A glycine, with no side chain to screen its backbone, sits in the site considered here on the DUF4102 domain-containing protein from Alphaproteobacteria. The site spans strands, a short loop and a helical face, and the binder is an antibody Fv. Nothing here is measured: the structures and the effects on binding are all computed predictions.

Target sequence: MNRQFEIVGKSGARYRYTALEEDRFLPPAGANFVIARLTKEGPTVVYAGETDNLANQTWRKTLEKARETYRDAAVLTRLNVTRAVREAERVDLVAQHQPPLNG

Starting design: VH: QVQLVQSGAEVKKPGASVKVSCKAFGYTFTDSYIHWVRQAPGQGLEWVGWIAPNSGDTRYAQKFQGRVTMTRDTSISTAYMELSRLRSDDTAVYYCARQYVEMPSGLDSWGQGTMVTVSS VL: DIQMTQSPSSVSASVGDRVTIACQASQYISIFLNWYQQRPGKAPQLLIYAASILQSGVPSRFSGSGSGTDFTLTINSLQPEDFATYYCQQLYGFPWTFGGGTKLEIK

This is the structural model for those sequences.
Amino acid sequence: MNRQFEIVGKSGARYRYTALEEDRFLPPAGANFVIARLTKEGPTVVYAGETDNLANQTWRKTLEKARETYRDAAVLTRLNVTRAVREAERVDLVAQHQPPLNG
Amino acid sequence: QVQLVQSGAEVKKPGASVKVSCKAFGYTFTDSYIHWVRQAPGQGLEWVGWIAPNSGDTRYAQKFQGRVTMTRDTSISTAYMELSRLRSDDTAVYYCARQYVEMPSGLDSWGQGTMVTVSS
Amino acid sequence: DIQMTQSPSSVSASVGDRVTIACQASQYISIFLNWYQQRPGKAPQLLIYAASILQSGVPSRFSGSGSGTDFTLTINSLQPEDFATYYCQQLYGFPWTFGGGTKLEIK
């Protein structure tokens, strides 16, 4: 099962993100991730981040923090091997969505 | 290989309309935005607007609003720009260009350009 | 509209030189800036997107830097094929706008 969501950035780019489901394999690869509330209208982004190794689960502390306020918060991931591109995509999402946990 | 091929040069009189086509090859047409950019002789580049081929949604620069219509036919991977009530200062090369939707990229593939000349 | 001001408007340089072209936005645009090269009689070609990321196939002698309002394109070790006009372009706010161009002439 692949619950996928399209998240639009400030640039107009449309990024495909996959919800982190129970038992989904986390490769040791670079990725963007978002913490979002999954609503009927789609994801509401709470945090946009990136990691050079998704298997390290660096998003986990941020997810726990988000769930203090948004109990239904979920993690969505998007593989992306190039650090400069991951950072540009993160900036694009932050500019568009102004997520409350990105400061 | 991504390629955009445009229709040929046009000569028009003031008050007429022109419709320029842009056929896409080498990628999934609905995975991009198509932009239109013009360049008057000896001048810089000017953004006219864009179309999202998957939905048909458009956005136009305000100075062209009311005179420009952008459409597409997804069955033949072709975008169109129609400009009406032409004036001599609409004389320019009109480019179509692709913005890939899955990256915060620029206009990474351009058509060869279509010269539109507006003269009496 | 967000105005993009390029400087210089033209420059003459020799093969092997280092050339720097500046682009200034009239308001904050973050990293939403692209650079294009246009050779005479040709369509523009994307060189750099997101201020600093080289487009695939672009030689490494090209680099971009900056964020916010001030941006630069640098060409190290200028080659004869680099004779062209260079445009910056913002995609932060509509309408998307280009700089006026910098014409690079090889001495």

Binder residues are marked HC (heavy chain) or LC (light chain), and unmarked residues, such as that glycine, G12, belong to the target. Numbering is sequential along each chain. Each mutant is built on the incumbent, the best design so far, and compared with it.

## Mutant 1: LC A50->E

It seems that LC A50->E, when placed in the starting design, is highly unfavorable to predicted binding. The alanine, in CDR-L2, only grazes A88 on the helix, and with glutamate the complex cannot be modelled reliably. A long, charged side chain may lack room so close to the helix. Alanine stays.

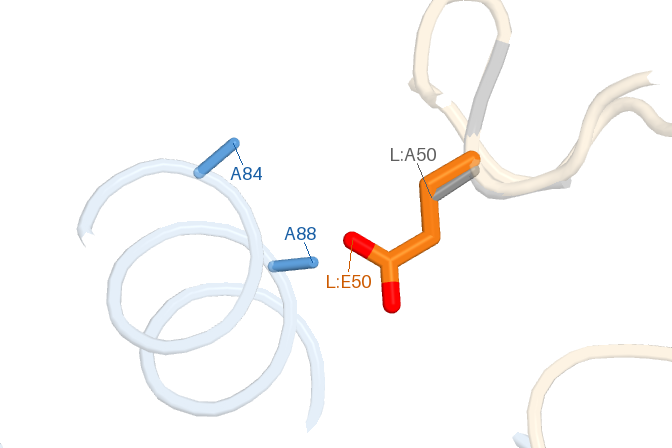
LC A50->E is laid onto the earlier pose, with the old side chain gray, the new one orange, and target A84 and A88 blue. The close-ups each come from a single predicted structure, whose polar contacts are dashed; some don't hold up in repeat predictions, and the text doesn't count them.

## Mutant 2: LC L91->F

LC L91->F on the target: probable improvement in predicted binding. Leucine and phenylalanine both rest against S11 from this CDR-L3 position, though LC F32 loses its own packing on S11 after the edit. The broader, flatter ring may cover that part of the loop better. The edit is carried forward.

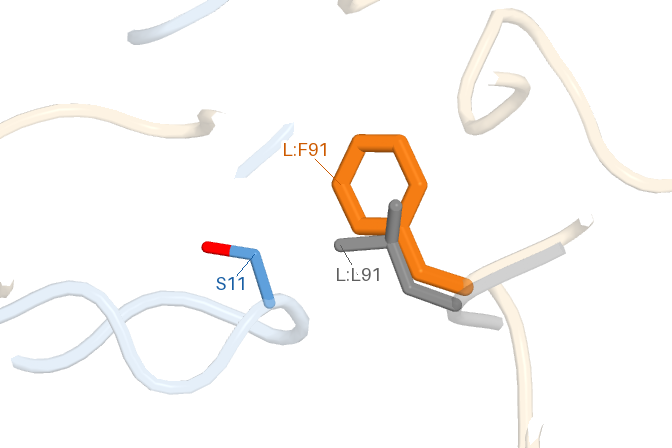
LC L91->F is shown beside target S11.

## Mutant 3: LC F32->Y

Against the incumbent, LC F32->Y likely loses heavily on predicted binding. This CDR-L1 phenylalanine lies across K10 in the loop and V91, D92 and A95 on the helix, whereas the tyrosine mutant has no dependable pose. Only a hydroxyl is added, which suggests a snug spot with little tolerance for a polar group. Phenylalanine stays.

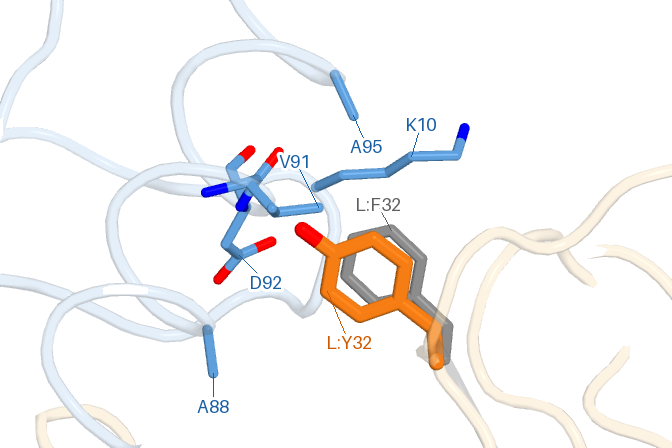
LC F32->Y is laid onto the earlier pose among target K10, A88, V91, D92 and A95.

## Mutant 4: HC N54->G

HC N54->G, within CDR-H2, has a roughly neutral influence on predicted binding. The asparagine hydrogen-bonds to R14, while glycine makes no lasting contact. Hydrogen bonds often contribute little when water can replace them, as may happen here. The edit is not kept.

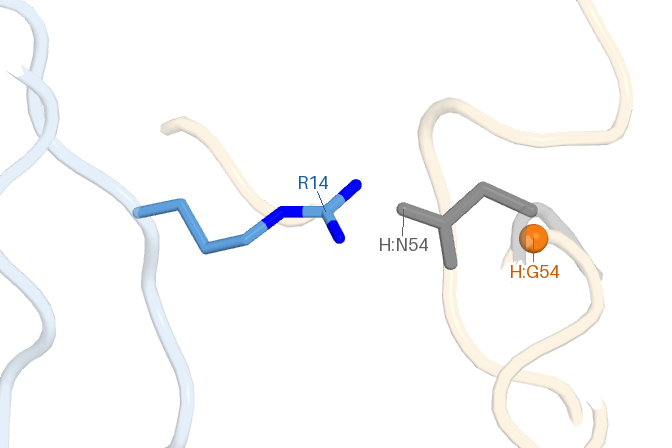
HC N54->G is shown near target R14.

## Mutant 5: HC Y33->Q

The HC Y33->Q mutant is predicted to engage the target less strongly than the incumbent does. The CDR-H1 tyrosine lies against G12 and hydrogen-bonds to its backbone, but glutamine merely brushes it. A flexible amide probably covers the exposed glycine less well than a flat ring. Tyrosine stays.

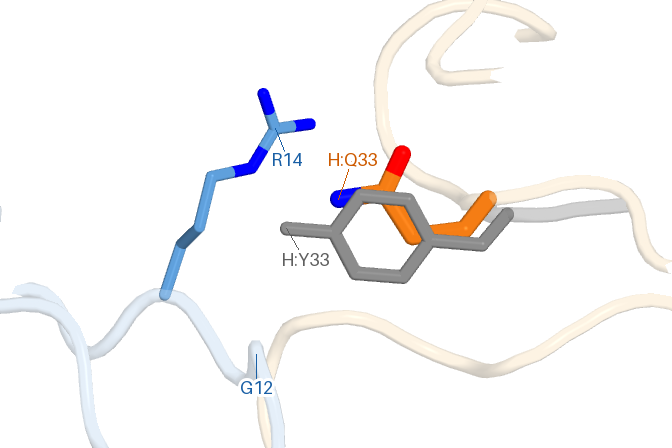
HC Y33->Q is shown with target G12 and R14.

## Mutant 6: HC V101->G

Here HC V101->G lowers predicted binding. The backbone-to-backbone hydrogen bond between this CDR-H3 residue and R14 survives, but valine's packing on R14 disappears, as does the bond from HC N54 to R14. Valine favors an extended backbone, so it may steady the loop as well as supply contact surface. It is retained.

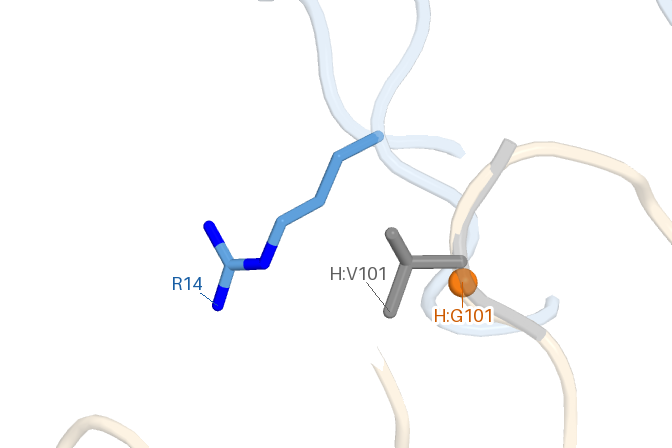
HC V101->G is shown alongside target R14.

## Mutant 7: HC Y33->M

It seems that HC Y33->M, when placed in the incumbent, is unfavorable to predicted binding. Methionine gives up the packing and hydrogen bond at G12 and only skims R14. HC V101 gains packing on A13, apparently too little to compensate. Nonpolar bulk alone seems a poor substitute for tyrosine, which stays.

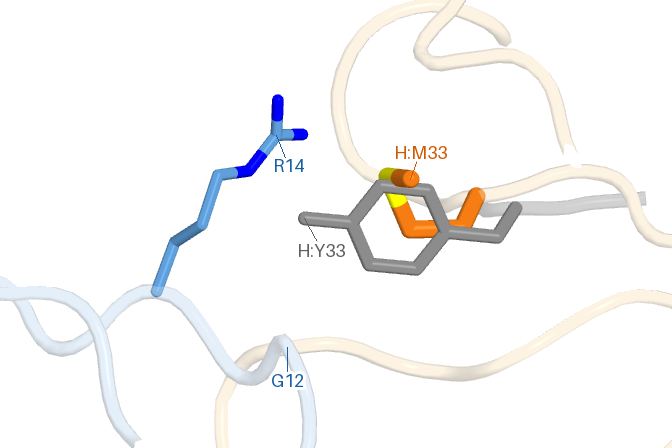
HC Y33->M is shown with target G12 and R14.

## Mutant 8: LC F32->N

LC F32->N on the target: probable severe impairment of predicted binding. The ring that spans K10, V91, D92 and A95 is removed, and no trustworthy pose remains. With the smaller asparagine and the larger tyrosine both faring badly, the position appears to need nonpolar bulk that fits closely. The incumbent stands.

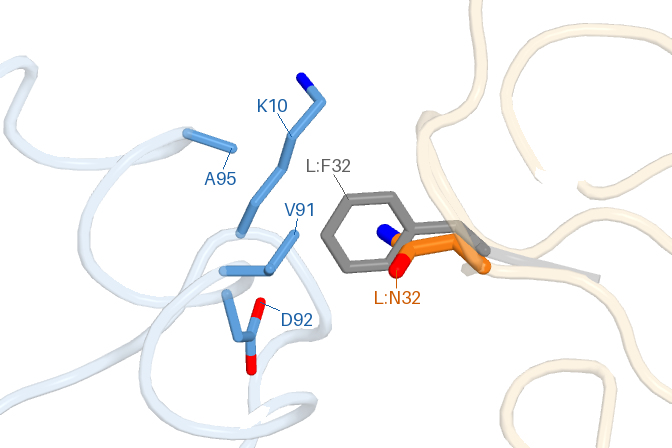
LC F32->N is laid onto the earlier pose among target K10, V91, D92 and A95.

## Mutant 9: HC P104->T

Against the incumbent, HC P104->T likely loses by a wide margin on predicted binding. This CDR-H3 proline nestles against Y15 on the strand and A88 and E89 on the helix. With threonine, the binder's placement becomes uncertain, perhaps because a hydroxyl is costly to bury there. The edit is dropped.

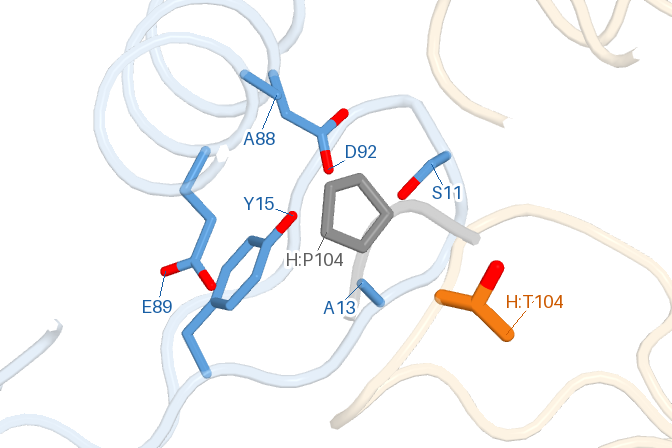
HC P104->T is laid onto the earlier pose near target Y15, A88, E89 and their neighbors.

## Mutant 10: HC Y33->H

HC Y33->H, within CDR-H1, is predicted to disfavor binding. Histidine preserves the hydrogen bond to the G12 backbone but loses the packing. Glutamine and methionine lose that packing too, which suggests that the tyrosine ring matters beyond its hydrogen bond. Tyrosine again stays.

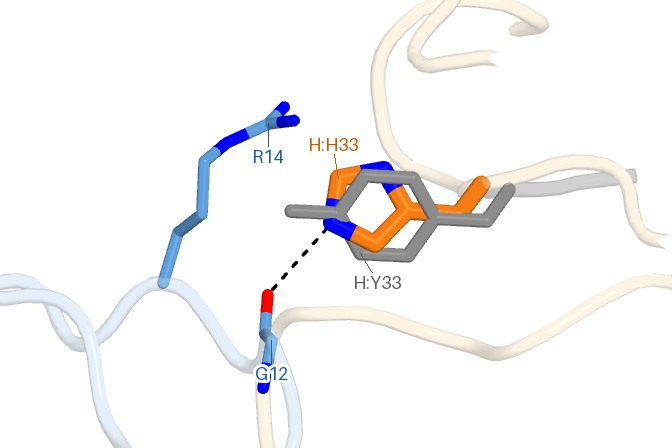
HC Y33->H is shown with target G12 and R14.

## Mutant 11: LC G93->D

The LC G93->D mutant is predicted to engage the target more strongly than the incumbent does. Glycine at this CDR-L3 position has no persistent contact, whereas aspartate forms a salt bridge with K10. LC F32 and LC Y92 already lie against that lysine, so the carboxylate plausibly adds charge pairing to an existing fit. The edit is carried forward.

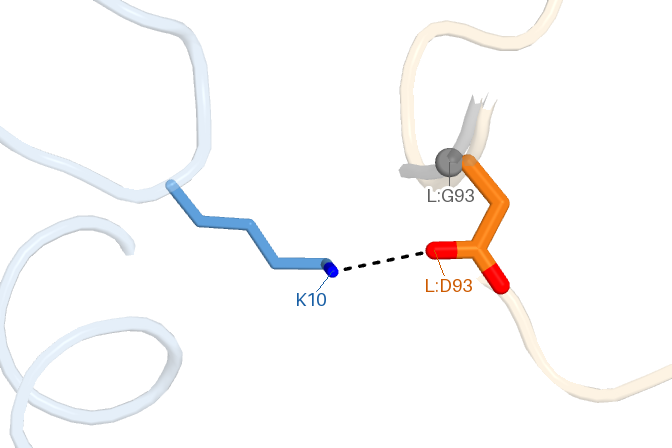
LC G93->D is shown beside target K10.

## Mutant 12: HC P104->I

Here HC P104->I raises predicted binding. Isoleucine keeps the packing on A88 and E89, trades Y15 for D92, and adds a backbone hydrogen bond to E89. Elsewhere, HC Y33 gains a hydrogen bond to R14, the HC T30 backbone loses its bond to R14, and LC F32 loses its packing on V91.

Unlike proline, isoleucine has a backbone NH to donate. So does threonine, which is also beta-branched, so the larger, wholly nonpolar side chain is probably what sets isoleucine apart. The edit is carried forward.

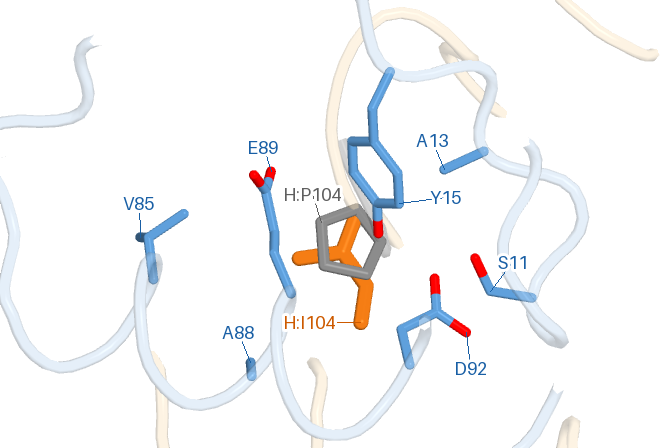
HC P104->I is shown among target residues including Y15, A88, E89 and D92.

## Mutant 13: HC M103->K

It seems that HC M103->K, when placed in the incumbent, is largely inconsequential for predicted binding. Both side chains reach only lightly from CDR-H3 to A13, Y15, R78 and E89, and methionine also grazes V85. Lysine forms no salt bridge with E89, while R14 swaps its hydrogen bond from HC Y33 back to the HC T30 backbone. Such loose contact may explain the indifference. Methionine stays.

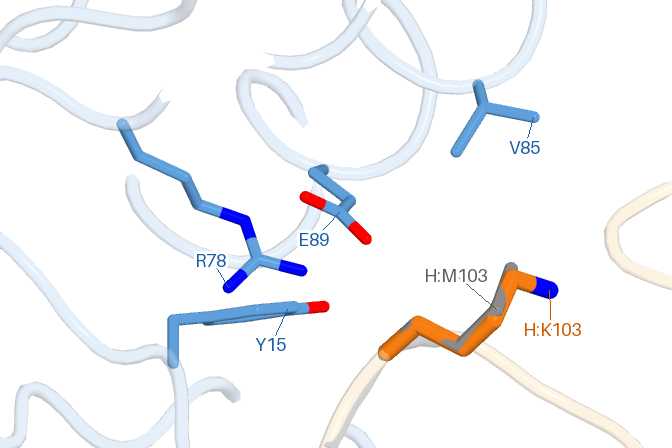
HC M103->K is shown with target Y15, R78, V85 and E89.

## Mutant 14: HC I104->N

HC I104->N on the target: probable major impairment of predicted binding. Close packing on the helix and the backbone bond to E89 give way to glancing contacts with S11, A13, Y15, A88 and D92. The binder shifts, and HC E102 loses its salt bridge with R16. As with threonine, a polar group seems ill suited here, despite the acidic residues nearby. Isoleucine stays.

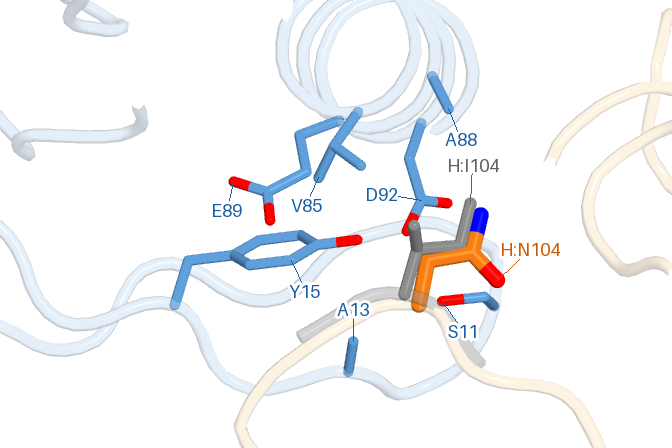
HC I104->N is shown among target residues including Y15, A88, E89 and D92.

## Mutant 15: HC Q99->N

Against the incumbent, HC Q99->N likely loses on predicted binding. The CDR-H3 glutamine hydrogen-bonds to the S11 backbone, while asparagine holds no stable contact, probably because it is a methylene too short. HC I104 and LC F32 now press on S11, but HC I104 loses its packing and backbone bond with E89. Glutamine stays.

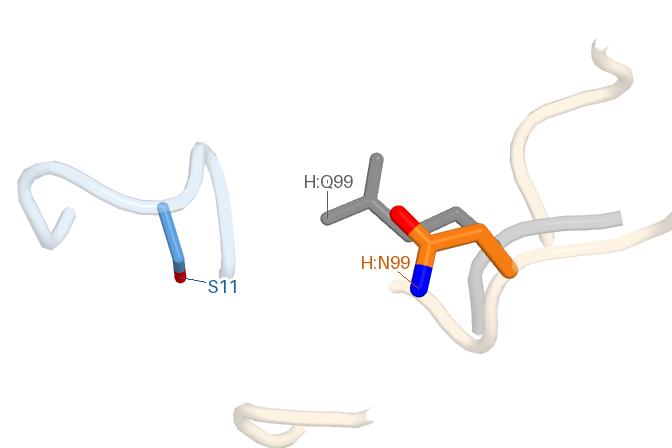
HC Q99->N is shown near target S11.

## The design and its interface

The best design overall carries LC L91->F + LC G93->D + HC P104->I. It is predicted to bind far better than the start, and its interface is modelled with confidence.

Final design: VH: QVQLVQSGAEVKKPGASVKVSCKAFGYTFTDSYIHWVRQAPGQGLEWVGWIAPNSGDTRYAQKFQGRVTMTRDTSISTAYMELSRLRSDDTAVYYCARQYVEMISGLDSWGQGTMVTVSS VL: DIQMTQSPSSVSASVGDRVTIACQASQYISIFLNWYQQRPGKAPQLLIYAASILQSGVPSRFSGSGSGTDFTLTINSLQPEDFATYYCQQFYDFPWTFGGGTKLEIK

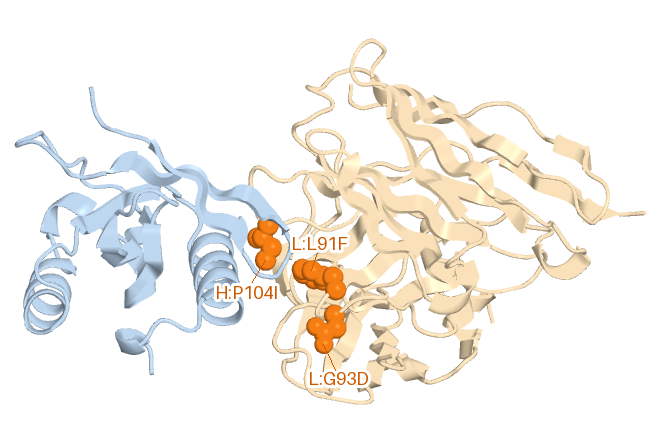
The whole final complex shows the target in pale blue and the binder in pale orange, with side chains that differ from the start as orange spheres.

Along the helix, the predictions favor nonpolar side chains: isoleucine at HC 104 against A88, E89 and D92, and phenylalanine at LC 32 spanning K10, D92 and A95. LC I31 and LC I53 also cover this face, though neither is varied. At the loop, they favor phenylalanine at LC 91 against S11, aspartate at LC 93 paired with K10, and the reach of glutamine at HC 99 to the S11 backbone. Along the strand, they favor tyrosine at HC 33 over G12 and valine at HC 101 beside R14, with the unvaried HC E102 pairing with R16.

The predictions weigh most heavily against polar replacements at HC 104 or LC 32 and against glutamate at LC 50. They also disfavor replacing HC Y33 or shortening HC Q99 or HC V101, while HC 54 and HC 103 appear tolerant of the edits tried.